# A minibinder against a molybdopterin synthase sulfur carrier subunit

The surface we looked at was a patch of short helices and loops, with aromatic side chains set among polar and charged ones. It belonged to the sulfur carrier subunit of molybdopterin synthase from the Bacteroidota/Chlorobiota group, and an 88-residue minibinder covered it mainly with its third and fifth helices. The structures were computed rather than measured, so take every effect on binding as a prediction.

The target sequence: MMVTVRLPGSLRSFAGNKSECSMDGATVDEVLQNLTKQYAGLRFQLYAESGELRRFVNIFVNKDDIRGLHAGHTNVRTGDVISIIPSIAGG

The starting binder: PSVLEIASATMEMVKKEGRVDVDKVIRLAGGDLSTLLNVAGPVIEPGKDKKKYLDIIIKFVEELARKLGAEPPFANMLEFLRKAKARQ

Predicted complex (target, then binder):
């Protein structure tokens, strides 16, 4: 599945200053793993040392927060948009 | 040079010299912040010899953040490294 990942301004420097990236994957977890393999610095912004997504990182598939779906197991389809939205935790 | 090439050169300094010439790493990356943010991933990645180099790697990331004037982008990497060290 080929999806678009939208990056907030605070994360774009970790991804070559891109606002969007095309990524392959069948689930949100797979897409994020592929994204962080390509941009290793993003791993430390998205995931805690435990390997879990940081609590202040919100992930949407299109308009839906994945926490209201199947979290990282949420399926994606070609043409879906994954949005990474940090909360107000600041830096 | 690519992110992986710069990361490899960095690990060579760590292993062979016990320290990193941070100015050289920055020059290899052309001063590009995005490249440098992504170099830390391969340098930090788990391996059997990572544990004995944690202090050197922490100092490398601290010096990168300081020299680039970019402490917030590196903060989560430092948190990761310091927690890993505390579990030694």
């Amino acid at each position: 599945m080929m999806v678009t990942v939208r990056l907030p301004g605070s994360l774009r420097s970790f991804a070559g200053n891109k606002s969007e990236c095309s990524m392959d994957g069948a689930t949100v977890d797979e897409v994020l793993q592929n994204l962080t393999k390509q941009y290793a610095g993003l791993r430390f912004q998205l995931y805690a040392e435990s390997g879990e997504l940081r609590r202040f990182v919100n992930i949407f598939v299109n308009k839906d927060d994945i926490r209201g779906l199947h979290a990282g197991h949420t399926n994606v389809r070609t043409g879906d948009v994954i949005s990474i939205i940090p909360s107000i935790a600041g830096g | 040079p690519s992110v992986l090439e710069i990361a490899s050169a960095t690990m060579e300094m760590v292993k062979k010299e016990g320290r990193v010439d941070v100015d050289k790493v920055i020059r290899l990356a052309g001063g590009d912040l995005s490249t440098l943010l992504n170099v830390a991933g391969p340098v930090i990645e788990p391996g059997k010899d990572k544990k004995k180099y944690l202090d050197i790697i922490i100092k490398f990331v601290e010096e990168l953040a300081r020299k680039l004037g970019a402490e917030p982008p590196f903060a989560n990497m430092l948190e990761f490294l310091r927690k890993a060290k505390a579990r030694q």

A script made each candidate from the best design so far, which I'll call the template.

## The hydrophobic patch and its polar rim

The first candidate combined I to V at position 44, E to D at position 45 and M to I at position 77. The binder's I44 and M77 had rested against target F44, and its E45 had formed a salt bridge with target R43. With these substitutions, predicted binding weakened sharply, and the model could not place the binder reliably. Shorter side chains may have fallen short of their partners, but the effects could not be separated.

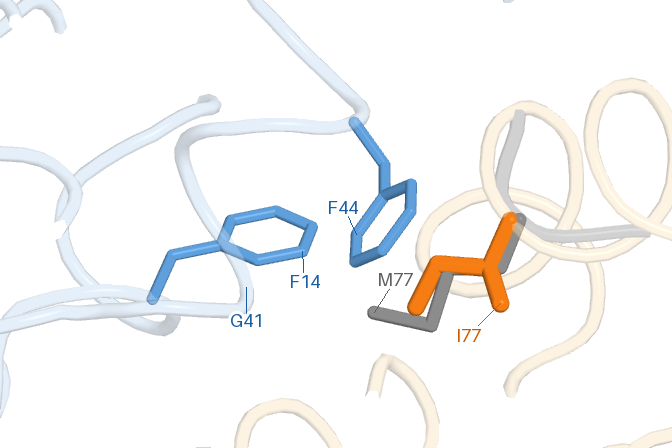
M to I at position 77, overlaid on the template's pose near target F14, G41 and F44, with the old side chain gray, the new one orange and target residues blue. Only one of the repeated predictions is pictured each time, with dashes for its possible hydrogen bonds; the description keeps to bonds found in a majority of the models.

Next came E to L at position 45, changing only the loop residue paired with target R43. The modeled complex suggested a much looser hold than the template's, with no dependable pose. A greasy side chain probably suited this charged neighborhood poorly.

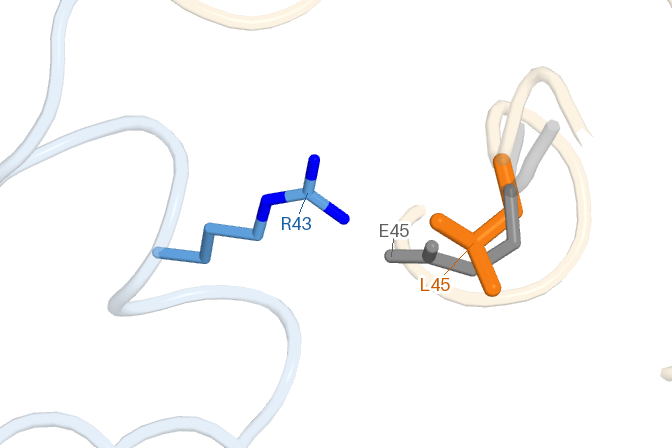
E to L at position 45, overlaid on the template's pose near target R43.

Then we had N to Y at position 76, where the asparagine had hydrogen-bonded to target Q45 and lain against R54. The predicted interaction lost a great deal of strength, and its geometry became uncertain. The ring was probably too large for the space.

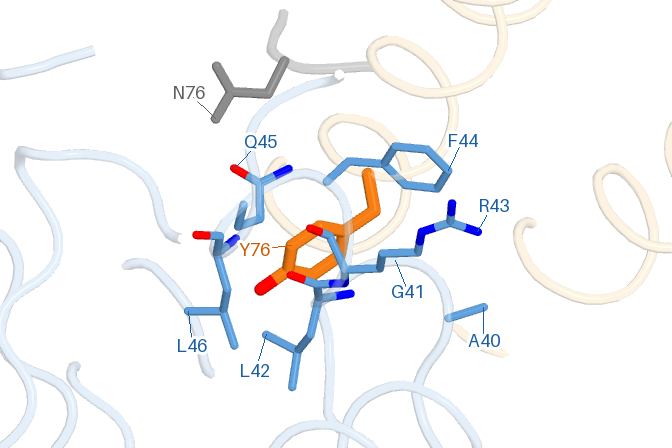
N to Y at position 76, overlaid on the template's pose near target G41, F44 and Q45.

R to E at position 87 reversed the charge of the binder's salt-bridge partner for target E49. The prediction was strongly unfavorable, with no convincing placement. Two facing acids would plausibly have repelled each other.

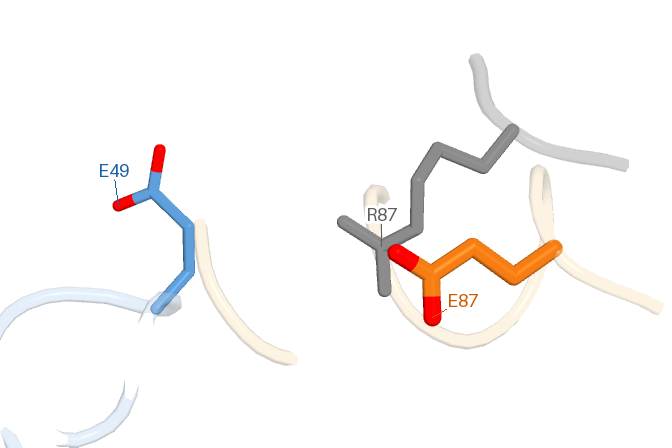
R to E at position 87, with target E49.

## Around the target's S13 and F14

The next candidate carried L to Q at position 37, P to E at position 73 and E to T at position 79. L37 had covered target S13 and F14, P73 had touched F14 and bonded to Q45 through its backbone, and E79 had paired with R54. With all three, computed binding fell steeply and no trustworthy complex emerged. Lost hydrophobic cover on F14 was one possible cause.

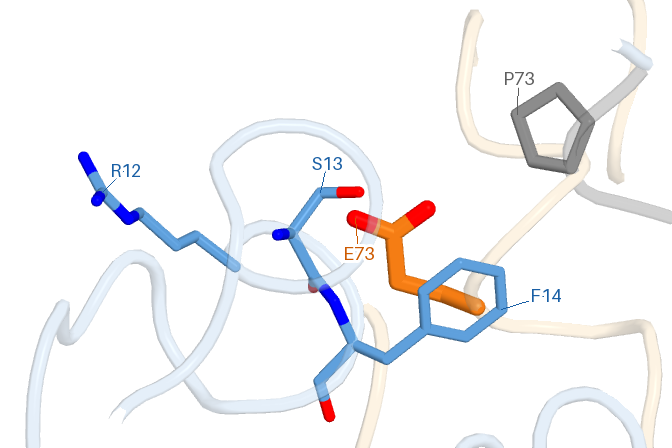
P to E at position 73, overlaid on the template's pose near target R12, S13 and F14.

Another trio followed: L to K at position 4, P to K at position 73 and K to R at position 83. L4 had made no consistent target contact, P73 had sat against F14, and K83 had only grazed E49. The models suggested that this set tightened binding, and it became the template.

K73 now lay along target S13 and hydrogen-bonded to it, while K4 stayed out of contact and R83 still just brushed E49. Lysine's reach to a polar partner may have helped, though no candidate isolated that substitution.

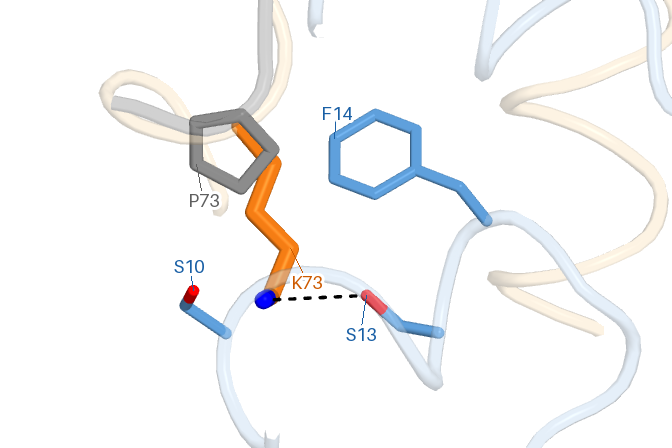
P to K at position 73, with target S10, S13 and F14.

On the new template came L to M at position 37, at the leucine covering target S13 and F14. The modeled interaction lost much of its strength, and the binder had no settled position. Methionine is also hydrophobic, so leucine's branched shape may have mattered.

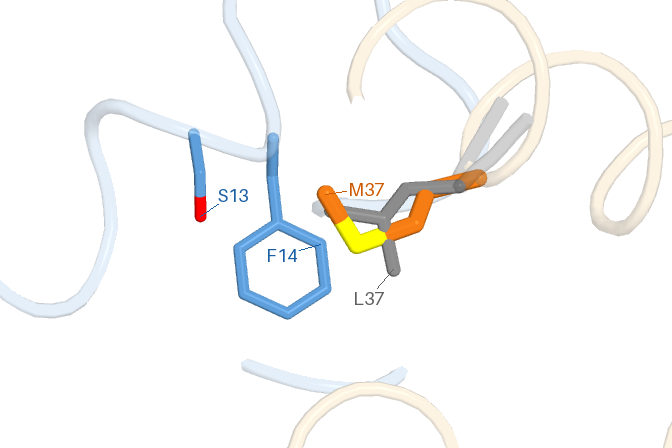
L to M at position 37, with target S13 and F14.

## Between the target's F44 and E49

S replaced F at position 80, where the binder's ring had leaned on target F44 and E49. The computed effect was heavily unfavorable, leaving no reliable arrangement. Serine presumably offered too little nonpolar surface.

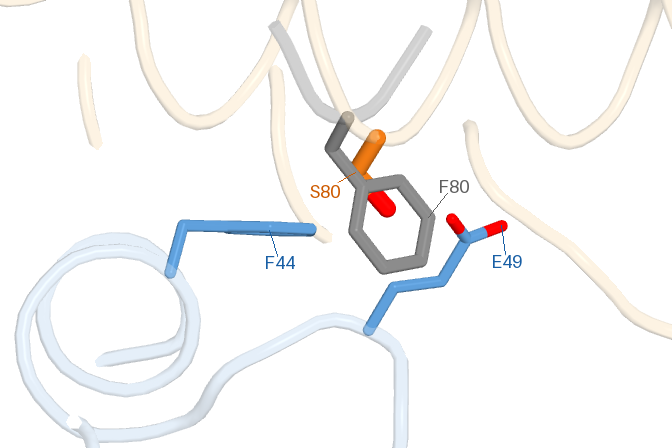
F to S at position 80, with target F44 and E49.

F to K at position 80 put a long, positive side chain in place of that same ring. With lysine, expected binding dropped far below the template's, again without a credible pose. Any attraction to target E49 apparently could not replace the aromatic contact with F44.

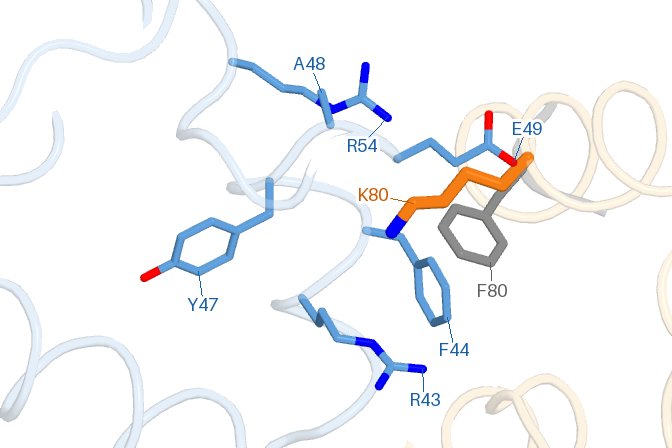
F to K at position 80, overlaid on the template's pose near target R43, F44 and E49.

## Along the binder's third and fifth helices

One candidate joined P to A at position 46, K to D at position 73 and R to K at position 83. P46 had skimmed target R43, K73 had bonded to S13, and R83 had lightly met E49. The modeling pointed to far looser binding and gave no firm placement. Aspartate may have been too short to reach S13, although either other substitution could have contributed.

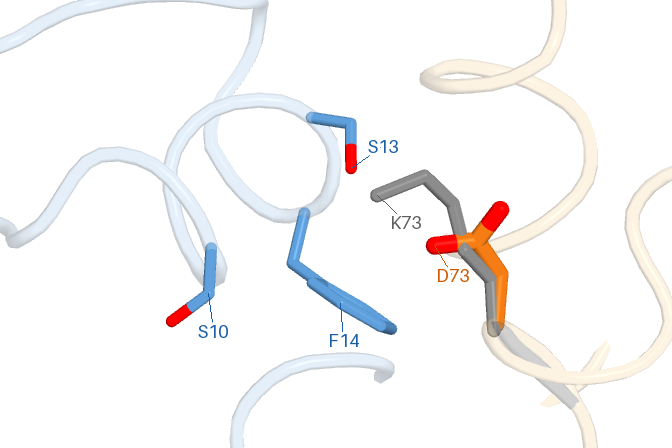
K to D at position 73, overlaid on the template's pose near target S10, S13 and F14.

With S to L at position 34, we came to a serine that had hydrogen-bonded to the backbone of target S13 and G16. The predicted interaction weakened greatly, and the pose was unresolved. Leucine had no hydroxyl to offer and probably crowded that backbone.

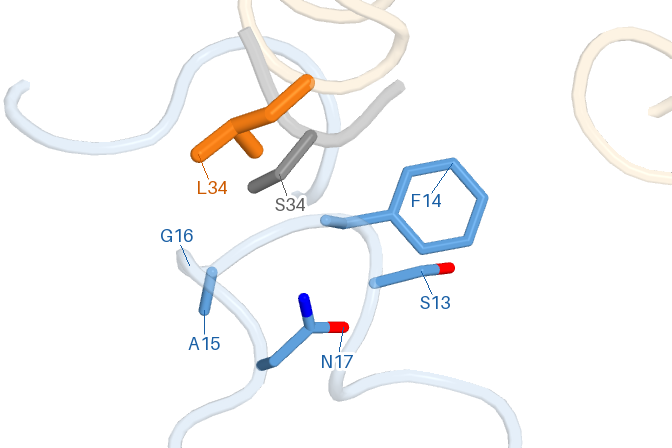
S to L at position 34, with the target from S13 to N17.

Then came N to D at position 76. In this template, the asparagine had bonded to target Q45 and the backbone of F44, touching R54 as well. The forecast was very unfavorable, with no dependable complex. Aspartate kept the size but lacked the amide's hydrogen-bond donor, which, together with the tyrosine result, suggested that both size and chemistry counted.

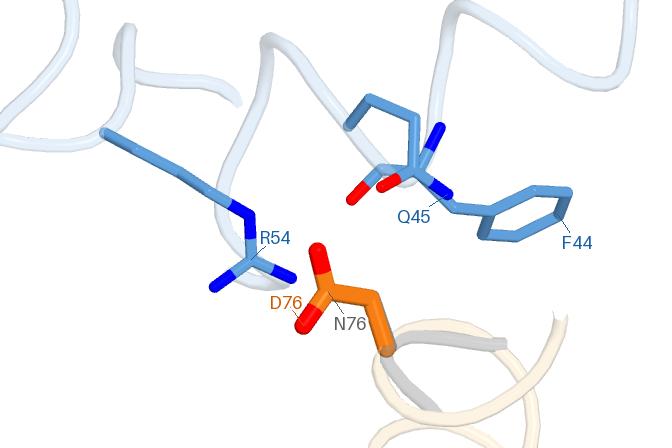
N to D at position 76, overlaid on the template's pose near target F44, Q45 and R54.

S to H at position 34 returned to the serine bonded to target S13 and G16. With histidine, modeled binding weakened greatly. This time there was a pose to inspect: H34 touched both residues and kept the backbone bond to S13, but lost the one to G16. As with leucine, a larger side chain seemed a poor substitute for a small hydroxyl.

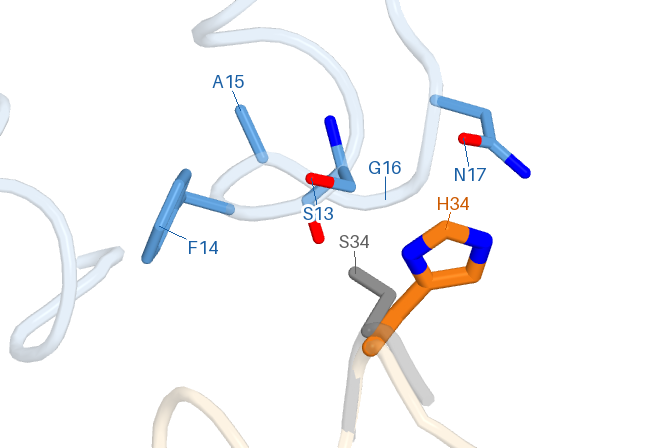
S to H at position 34, with the target from S13 to N17.

The following candidate brought L to E at position 37, P to K at position 46 and K to I at position 73. L37 had lain on target S13 and F14, P46 had grazed R43, and K73 had bonded to S13. The calculations suggested a much looser complex of uncertain geometry. A charge against F14 and the loss of lysine's hydrogen bond were both plausible causes, and could not be told apart.

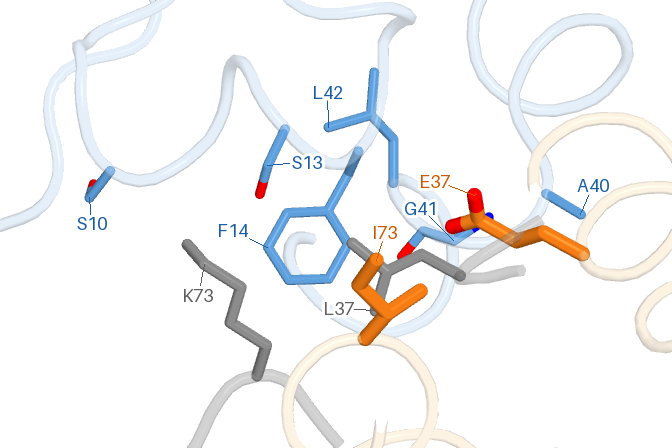
K to I at position 73 and L to E at position 37, with target S13, F14 and neighboring residues.

## Beside the target's A40 and R43

E to D at position 45 now appeared alone, on a template whose glutamate made only marginal contact with target R43. The predicted interaction kept about the same strength, and the template stayed. D45 made no lasting target contact, so a salt bridge seemed dispensable here. The earlier leucine may have suffered more from its hydrophobicity, though it was tried on a different template.

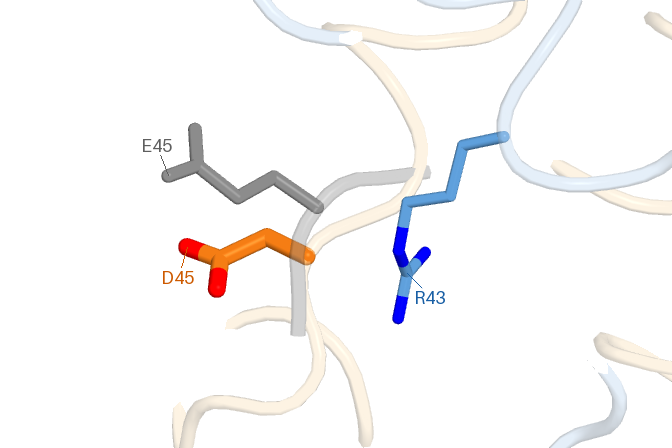
E to D at position 45, with target R43.

P to E at position 42 changed a proline in the binder's third helix that had rested on target A40. The prediction was strongly favorable, and this candidate became the template.

E42 still rested on A40. Elsewhere, binder M77 gained contact with target G41, while N76 and E79 lost their contacts with R54. Removing a helical proline may have let the binder seat better, but the contacts alone did not explain so large a gain.

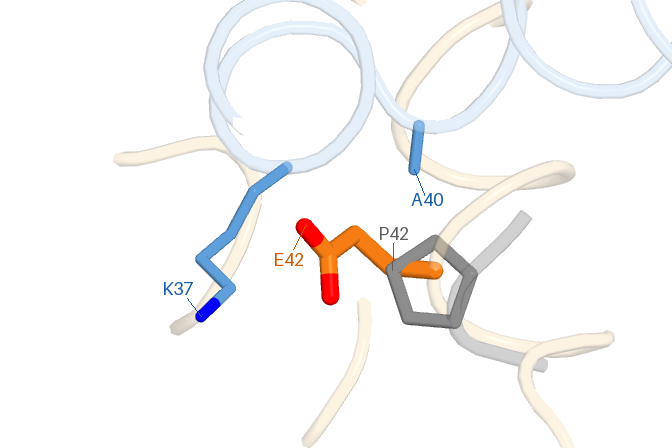
P to E at position 42, with target K37 and A40.

## What this surface asked for

That last candidate was the best overall, with a confidently modeled interface and far better predicted binding than the start. It carried L to K at position 4, P to E at position 42, P to K at position 73 and K to R at position 83.

The final binder: PSVKEIASATMEMVKKEGRVDVDKVIRLAGGDLSTLLNVAGEVIEPGKDKKKYLDIIIKFVEELARKLGAEPKFANMLEFLRRAKARQ

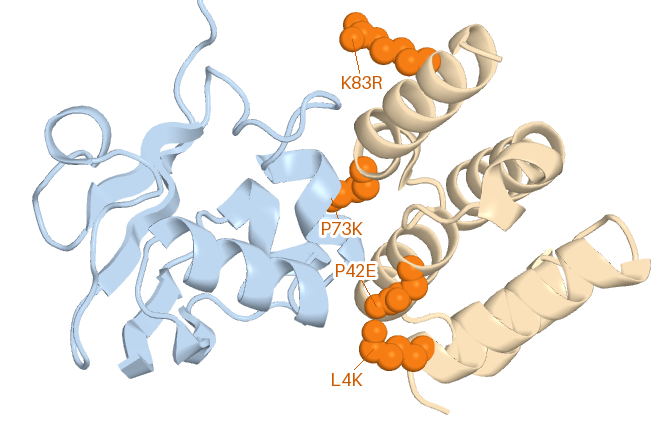
The final complex, with the target pale blue, the binder pale orange and side chains that differ from the start as orange spheres.

The predictions favored well-fitted hydrophobic cover for the target's phenylalanines: binder L37 on F14, and F80 on F44 alongside I44 and M77. Around these, they favored a small hydroxyl at binder position 34, a neutral amide at 76 and a positive charge at 87, facing target E49. Binder N38 bonded to the backbone of target F14, A40 and G41, but was never varied. Glutamate was preferred to proline at 42, and either acid served at 45. K73 and R83 belonged to the best design, though neither was tested alone.

The models argued against bulk at binder positions 34 and 76, acids at 76 and 87, leucine at 45, giving up the ring at 80, and even a change as mild as methionine at 37.